# Mutating a minibinder against ubiquitin-conjugating enzyme E2 C

The target is ubiquitin-conjugating enzyme E2 C.

Target sequence: MNTTEGLNVTKRLQNELMQLMMAGIPGVSAFPESDNLLSWVGTIEGAPGTVYHGLSYKLSLKFPVNYPYTAPTIKFTTPCFHPNVDTEGNICLDILKDKWSAVYNVQTILLSLQSLLGEPNNDSPLNTYAAQMWNKPEEFKKQVIKIHNTGQF

Starting binder: MSKEERERAASRRALRQLQRRFEEIRREPEFTEETKETILRLFIMIGKKLEERRHDPDFRRAARRFARRLVPLYEEVQEELEEEEEEEQ

Modelled complex:
């Protein structure tokens, strides 16, 4: 990362790492995988009162060289049964696409994903089977736990 | 030794290790790009430890306090390196 754009994104992400560590927000975390600051691992825990409570989900975060002007690519690497997450871990969330703003950061993304777990957007699901099952909480929770533990959709 | 006692002992060792690395960096006679990379690796290590011990609120508070002390050191190192770059041009 020796371009001016690469130096700016690296400096921004160093600052975000430091801010995230200082804030110490329960239930979410993220850090770079290595000295390459454009690739991070994140973790979100299911919030109390949701079917995901007690489960932990890993994420991959890939940042473009023009971050924060373009959203990062975020995927679940832990299998997640959810209407807005497909079987490859791709996420449908508006702030990662057409509602992205350069004022958002890793902390905002993690909190938004945690909120999405408990409040899916059923208007345009990526997993229609999960969307159809959302209103059957006992069946839905069994699938959530099964897929989290086995990875088999 | 119980599982809880082992976990607390590991937490105390991790915090002492972080403190030692911090003091070593502060005592360096000259900051280099390697110094900056070392501090970054400490932030990454803190992040990994926080995820591993997310159930331990005492560790989380201590690690957060440590990160708040580490940030000004990183900024000082980065500023000195940037000043050296300007002088070399």
């Amino acid at each position: 990362m020796n371009t001016t754009e690469g130096l700016n994104v690296t400096k921004r992400l160093q600052n975000e790492l430091m801010q995230l560590m200082m804030a110490g927000i329960p239930g979410v975390s993220a850090f770079p995988e290595s000295d390459n600051l454009l690739s991070w691992v994140g973790t979100i825990e299911g919030a109390p009162g949701t079917v995901y409570h007690g489960l932990s989900y890993k994420l991959s975060l890939k940042f473009p060289v023009n971050y924060p002007y373009t959203a990062p690519t975020i995927k679940f690497t832990t299998p997640c049964f959810h209407p807005n997450v497909d079987t490859e871990g791709n996420i449908c969330l508006d702030i990662l696409k057409d509602k992205w703003s350069a004022v958002y950061n890793v902390q905002t993304i993690l909190l938004s994903l945690q909120s999405l777990l408990g409040e899916p957007n059923n208007d345009s699901p990526l997993n229609t089977y999960a969307a159809q099952m959302w209103n059957k909480p006992e069946e839905f929770k069994k699938q959530v736990i099964k897929i989290h533990n086995t990875g088999q959709f | 030794m119980s599982k809880e006692e082992r976990e607390r002992a590991a937490s105390r060792r991790a915090l002492r290790q972080l403190q030692r690395r911090f003091e070593e960096i502060r005592r360096e006679p000259e900051f280099t790009e390697e110094t900056k990379e070392t501090i970054l690796r400490l932030f990454i290590m803190i992040g990994k430890k926080l995820e591993e011990r997310r159930h331990d609120p005492d560790f989380r508070r201590a690690a957060r306090r440590f990160a708040r002390r580490l940030v000004p050191l990183y900024e000082e190192v980065q500023e000195e390196l940037e000043e050296e770059e300007e002088e070399e041009q």

All structures and binding effects here are computational predictions, not experimental measurements.

## Helix 2 and its neighbours

Problem: Binder Leu40 (helix 2) packs on target Leu37, Arg54 (loop) forms a salt bridge with target Glu45, and Arg60 (helix 3) hydrogen-bonds to the target's Gly24 backbone. What does p.Leu40Met + p.Arg54His + p.Arg60Ser do?

Solution: The mutant is predicted to bind far worse, with no reliable placement. Losing two long, charged side chains may contribute, but the three effects cannot be separated.

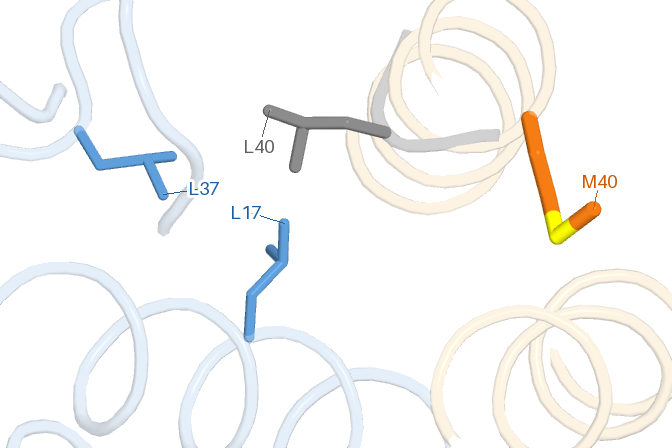
p.Leu40Met overlaid on the earlier pose near Leu17 and Leu37, with the old side chain gray, the new one orange and target residues blue. These views use one predicted model apiece and draw its polar contacts as dashes; the description keeps to bonds found in a majority of the models.

Problem: Binder Leu42, in helix 2, makes no lasting target contact. How does p.Leu42Val fare?

Solution: The modelled interface deteriorates sharply and the pose becomes uncertain. Contacts do not explain this; valine, a poorer helix former, may unsettle the binder's fold.

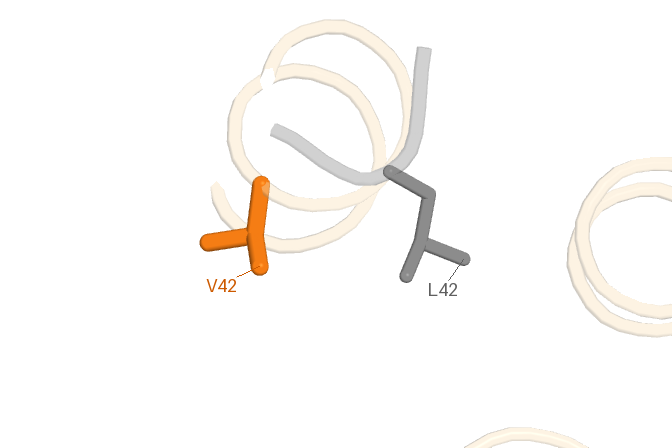
p.Leu42Val overlaid on the earlier pose, with no target residue close enough to draw.

Problem: In binder helix 2, Lys36 grazes target Gln14, Leu40 rests on target Leu37, and Ile46 has no steady partner. What follows from p.Lys36Leu + p.Leu40Phe + p.Ile46Leu?

Solution: Predicted to bind better, this mutant becomes the running best. Phe40 spans target Gln14, Leu17 and Leu37, Leu46 reaches target Met21, and Leu36 makes no lasting contact. The added hydrophobic packing probably outweighs lost contacts from binder Phe43 to target Leu17 and binder Arg68 to target Met22.

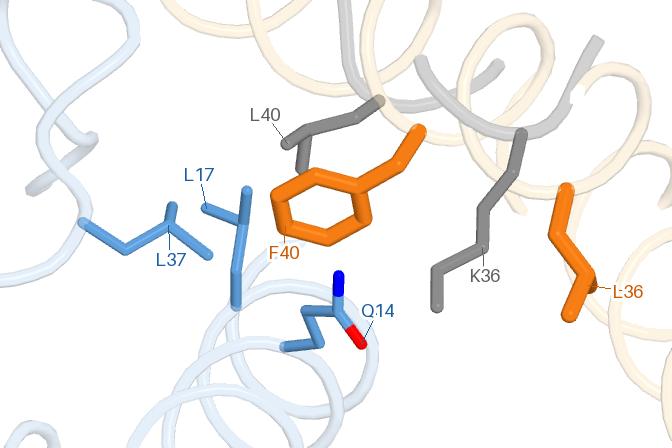
p.Leu40Phe and p.Lys36Leu with target Gln14, Leu17 and Leu37.

Problem: Binder Lys48 lies against target Phe31, while His55 in the loop brushes target Glu45. What comes of p.Lys48Ile + p.His55Thr?

Solution: The modelled interface deteriorates. Ile48 only skims Phe31 and Thr55 has no steady partner, suggesting that these shorter, branched side chains lack reach. Binder Arg68 regains target Met22, but Arg64 loses its bond to that residue's backbone.

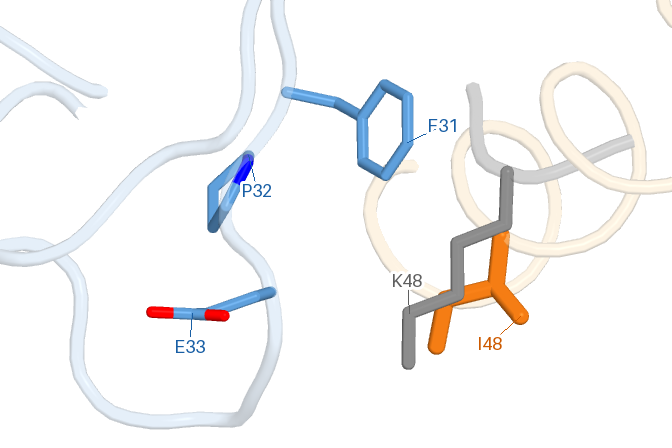
p.Lys48Ile with target Phe31, Pro32 and Glu33.

Problem: Binder Leu46 packs on target Met21; Tyr74, in helix 3, hydrogen-bonds to target Gln14 and leans on Met18. What about p.Leu46Trp + p.Tyr74Phe?

Solution: No dependable pose emerges, and the mutant is predicted to bind much worse. Tryptophan may be too bulky, and phenylalanine lacks the hydrogen-bonding hydroxyl. Either could be responsible.

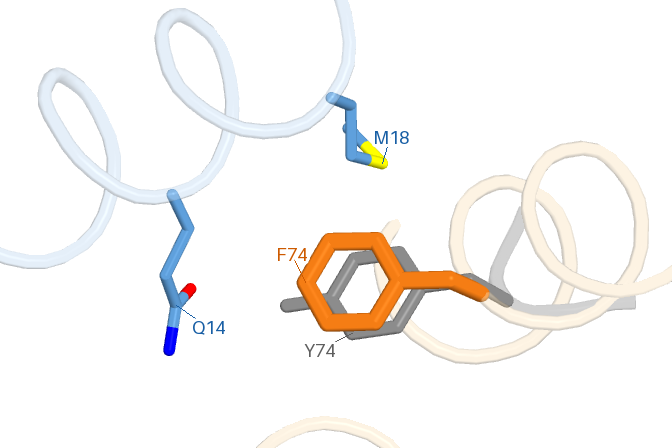
p.Tyr74Phe with target Gln14 and Met18.

## Around target Met21, Met22 and Phe31

Problem: Binder Gly47, in helix 2, makes only glancing contact with target Met21 and Phe31. What does p.Gly47Ala change?

Solution: The modelled interface improves, and alanine is kept. Its methyl group packs on both residues, probably filling a small hydrophobic gap while steadying the helix.

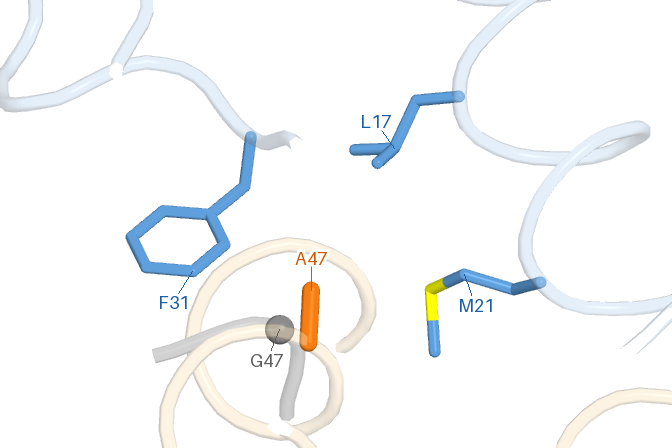
p.Gly47Ala with target Leu17, Met21 and Phe31.

Problem: In binder helix 2, Phe43 packs on target Met18. Glu51 lies on target Phe31, hydrogen-bonds to Thr43 and forms a salt bridge with Lys58. How does p.Phe43His + p.Glu51His compare?

Solution: This pair is predicted to bind better and joins the running best. His43 packs on target Met18 and Met21. His51 gives up the salt bridge, but hydrogen-bonds to target Ser29 and packs on Phe31 and Thr43. A polar ring seems to suit this partly polar sheet, though neither mutation is tested alone.

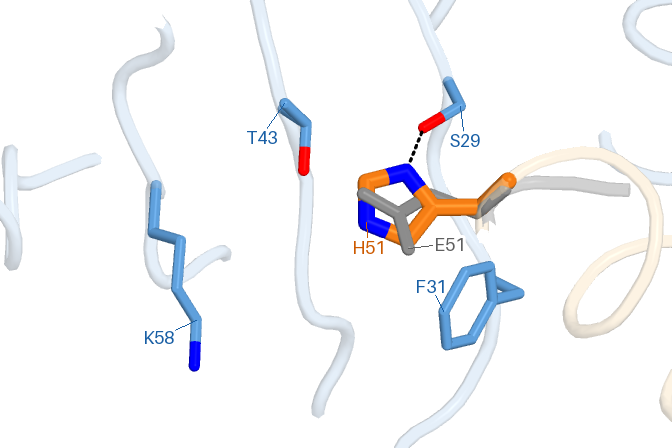
p.Glu51His with target Ser29, Phe31, Thr43 and Lys58.

Problem: In binder helix 3, Ala67 just reaches target Met22 and Glu75 has no stable contact. What results from p.Ala67Val + p.Glu75Arg?

Solution: Both mutations carry forward, as the modelled interface improves. Val67 nestles against target Met21 and Met22. Binder Arg64 gains a bond to the target's Met21 backbone while leaving Gly24. Arg75 has no steady partner, so valine's extra packing is the likelier cause.

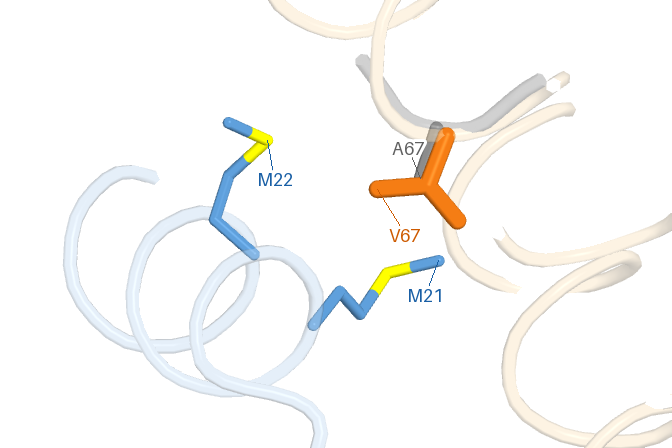
p.Ala67Val with target Met21 and Met22.

Problem: Binder Ala47 packs on target Met21 and Phe31, Leu50 grazes that methionine, and Arg64 hydrogen-bonds to the backbone of target Met21 and Met22. What is the effect of p.Ala47Val + p.Leu50Val + p.Arg64Ala?

Solution: The mutant is predicted to bind far worse and cannot be placed with confidence. Val47 may crowd a tight site, and Ala64 has no side-chain donor for those bonds.

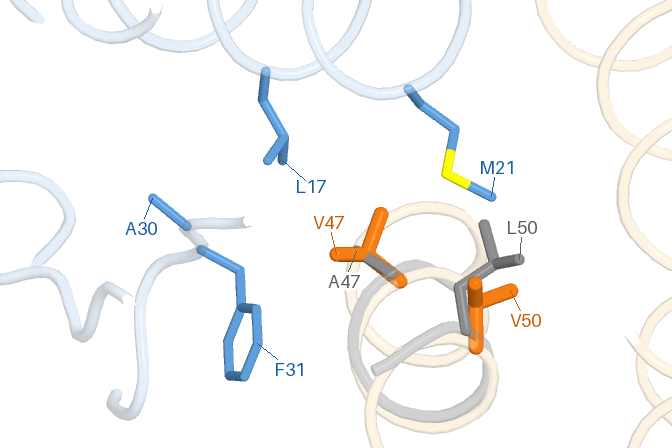
p.Ala47Val and p.Leu50Val with target Leu17, Met21, Ala30 and Phe31.

Problem: Binder Val67 sits against target Met21 and Met22; Glu82, further along helix 3, lightly contacts target Lys11. How does p.Val67Arg + p.Glu82Asn do?

Solution: The modelled interface deteriorates greatly. Arg67 packs on Met21 and bonds to its backbone but leaves Met22, and Asn82 has no lasting contact. Binder Gln78 gains a hydrogen bond to target Asn15, while binder His55, Arg60 and Arg64 each lose one. Charge may fit poorly beside the methionines.

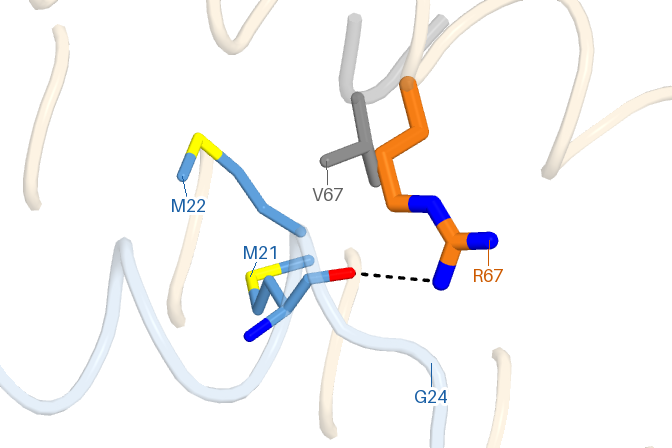
p.Val67Arg with target Met21, Met22 and Gly24.

Problem: Binder His51 bonds to target Ser29 and packs on Phe31 and Thr43, while binder Val67 covers target Met21 and Met22. What happens with p.His51Asn + p.Val67Glu?

Solution: This mutant is predicted to bind much worse. Asn51 bonds to Ser29 and Thr43 and still packs on Phe31, but Glu67 retains only Met21. Binder His55, Arg60 and Arg64 again lose hydrogen bonds. Similar losses with either charge suggest that position 67 needs a nonpolar side chain.

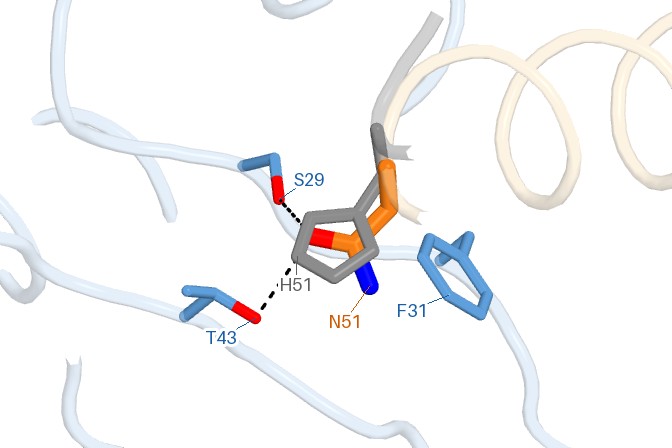
p.His51Asn with target Ser29, Phe31 and Thr43.

## Across helices 2 and 3 and their connecting loop

Problem: Binder Phe40 covers target Gln14, Leu17, Met18 and Leu37, and Leu46 packs on target Met21. What does p.Phe40Ala + p.Leu46Tyr do?

Solution: The modelled interface deteriorates markedly. Ala40 keeps only Gln14, and Tyr46 scarcely reaches Met21. Binder His43 and Tyr74 gain contacts nearby, but Ala47 leaves target Phe31, and Arg60 and Arg64 lose backbone bonds. Reduced hydrophobic coverage is a likely cause.

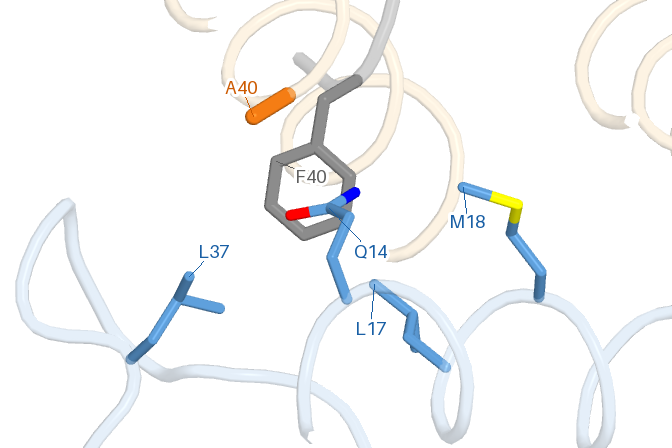
p.Phe40Ala with target Gln14, Leu17, Met18 and Leu37.

Problem: Binder Ala47 touches target Met21 and Phe31; Tyr74 bonds to target Gln14 and packs on Met18. Where does p.Ala47Gly + p.Tyr74Ile lead?

Solution: The pose becomes unreliable, and the mutant is predicted to bind far worse. Glycine removes a methyl group already found helpful, and isoleucine lacks tyrosine's hydroxyl and ring. Both losses may count.

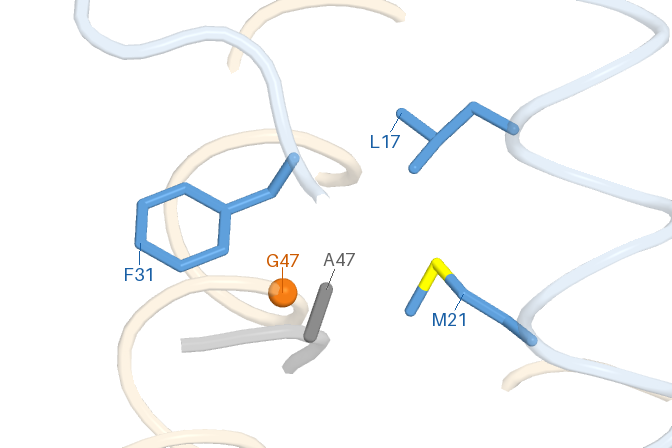
p.Ala47Gly with target Leu17, Met21 and Phe31.

Problem: Binder Lys48 packs on target Phe31, and Arg64 bonds to the backbone of target Met21 and Met22. How does p.Lys48Met + p.Arg64His fare?

Solution: The modelled interface improves, making this the running best. Met48 stays on Phe31, and His64 keeps the Met22 bond. Binder Arg75 now bonds to target Asn15, while Arg60 releases target Gly24. Methionine may help by offering lysine's reach without its charge, though its share is not isolated.

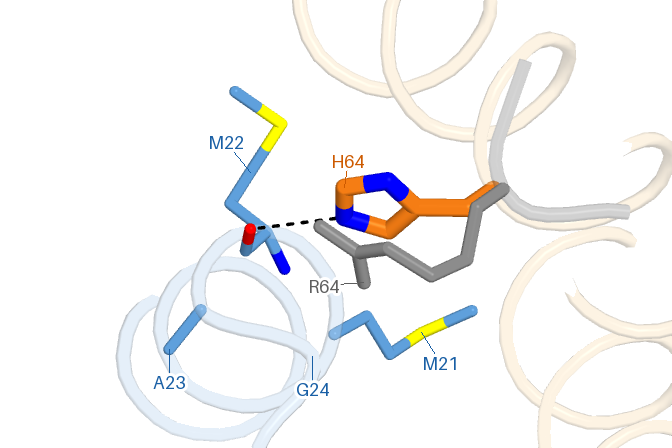
p.Arg64His with target Met21, Met22, Ala23 and Gly24.

Problem: Binder Ala47 rests on target Met21 and Phe31, and Val71, in helix 3, on target Met18 and Met22. What comes of p.Ala47Leu + p.Val71Leu?

Solution: Predicted to bind much worse, the mutant finds no trustworthy pose. Both mutations enlarge side chains that already pack well, so crowding is plausible.

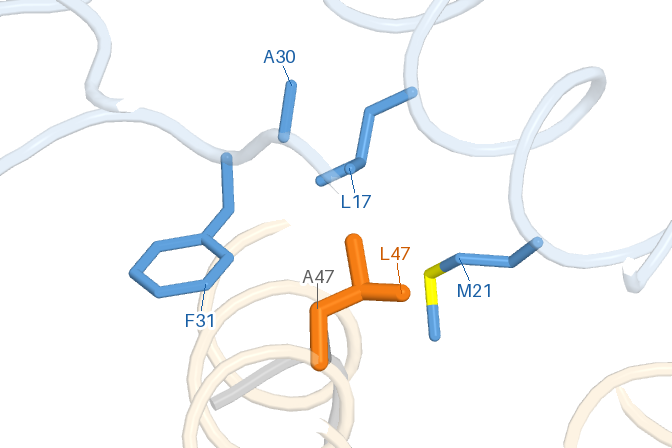
p.Ala47Leu overlaid on the earlier pose near target Leu17, Met21, Ala30 and Phe31.

Problem: Binder Ala47 contacts target Met21 and Phe31, while Arg54 forms a salt bridge with target Glu45 and bonds to Ser56. What follows from p.Ala47Lys + p.Arg54Tyr?

Solution: The modelled interface deteriorates severely, leaving the placement uncertain. Lysine probably brings unwelcome bulk and charge to a hydrophobic site, and tyrosine cannot form the salt bridge.

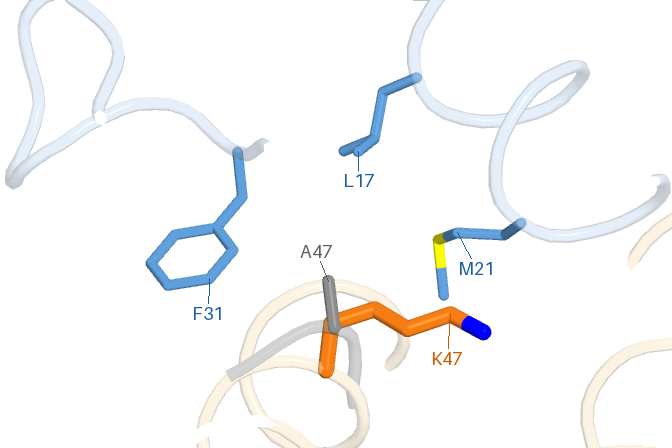
p.Ala47Lys overlaid on the earlier pose near target Leu17, Met21 and Phe31.

## What the target wants

The best design is the running best after p.Lys48Met + p.Arg64His. It has a confidently modelled interface and is predicted to bind far better than the starting binder.

Final binder: MSKEERERAASRRALRQLQRRFEEIRREPEFTEETLETIFRLHIMLAMKLHERRHDPDFRRAAHRFVRRLVPLYREVQEELEEEEEEEQ

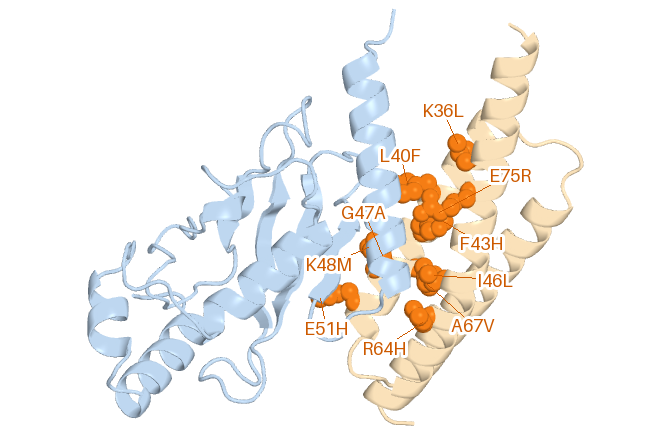
The final complex, with the target pale blue, the binder pale orange and side chains that differ from the start as orange spheres.

The predictions favor closely fitted packing over the target's methionines and Phe31. On the binder, that means a large aromatic at 40, leucine at 46, alanine at 47, a long unbranched side chain at 48, and compact nonpolar valines at 67 and 71. Binder His43 adds packing on target Met18 and Met21, and Ile44 on target Pro32.

Around this core, they favor polar partners: binder His51 for target Ser29, Arg54 and His55 for target Glu45, His64 for the target's Met22 backbone, Tyr74 for target Gln14, Arg75 for target Asn15, and Glu82 for target Lys11.

They disfavor glycine or anything larger than alanine at binder position 47, charge at 67, aromatics at 46, shrinking Phe40, and replacing Arg54 or Tyr74. Most of these lessons come from combined mutations and remain inferences. Valine at 42 is disfavored on its own, so even positions without steady target contact deserve care.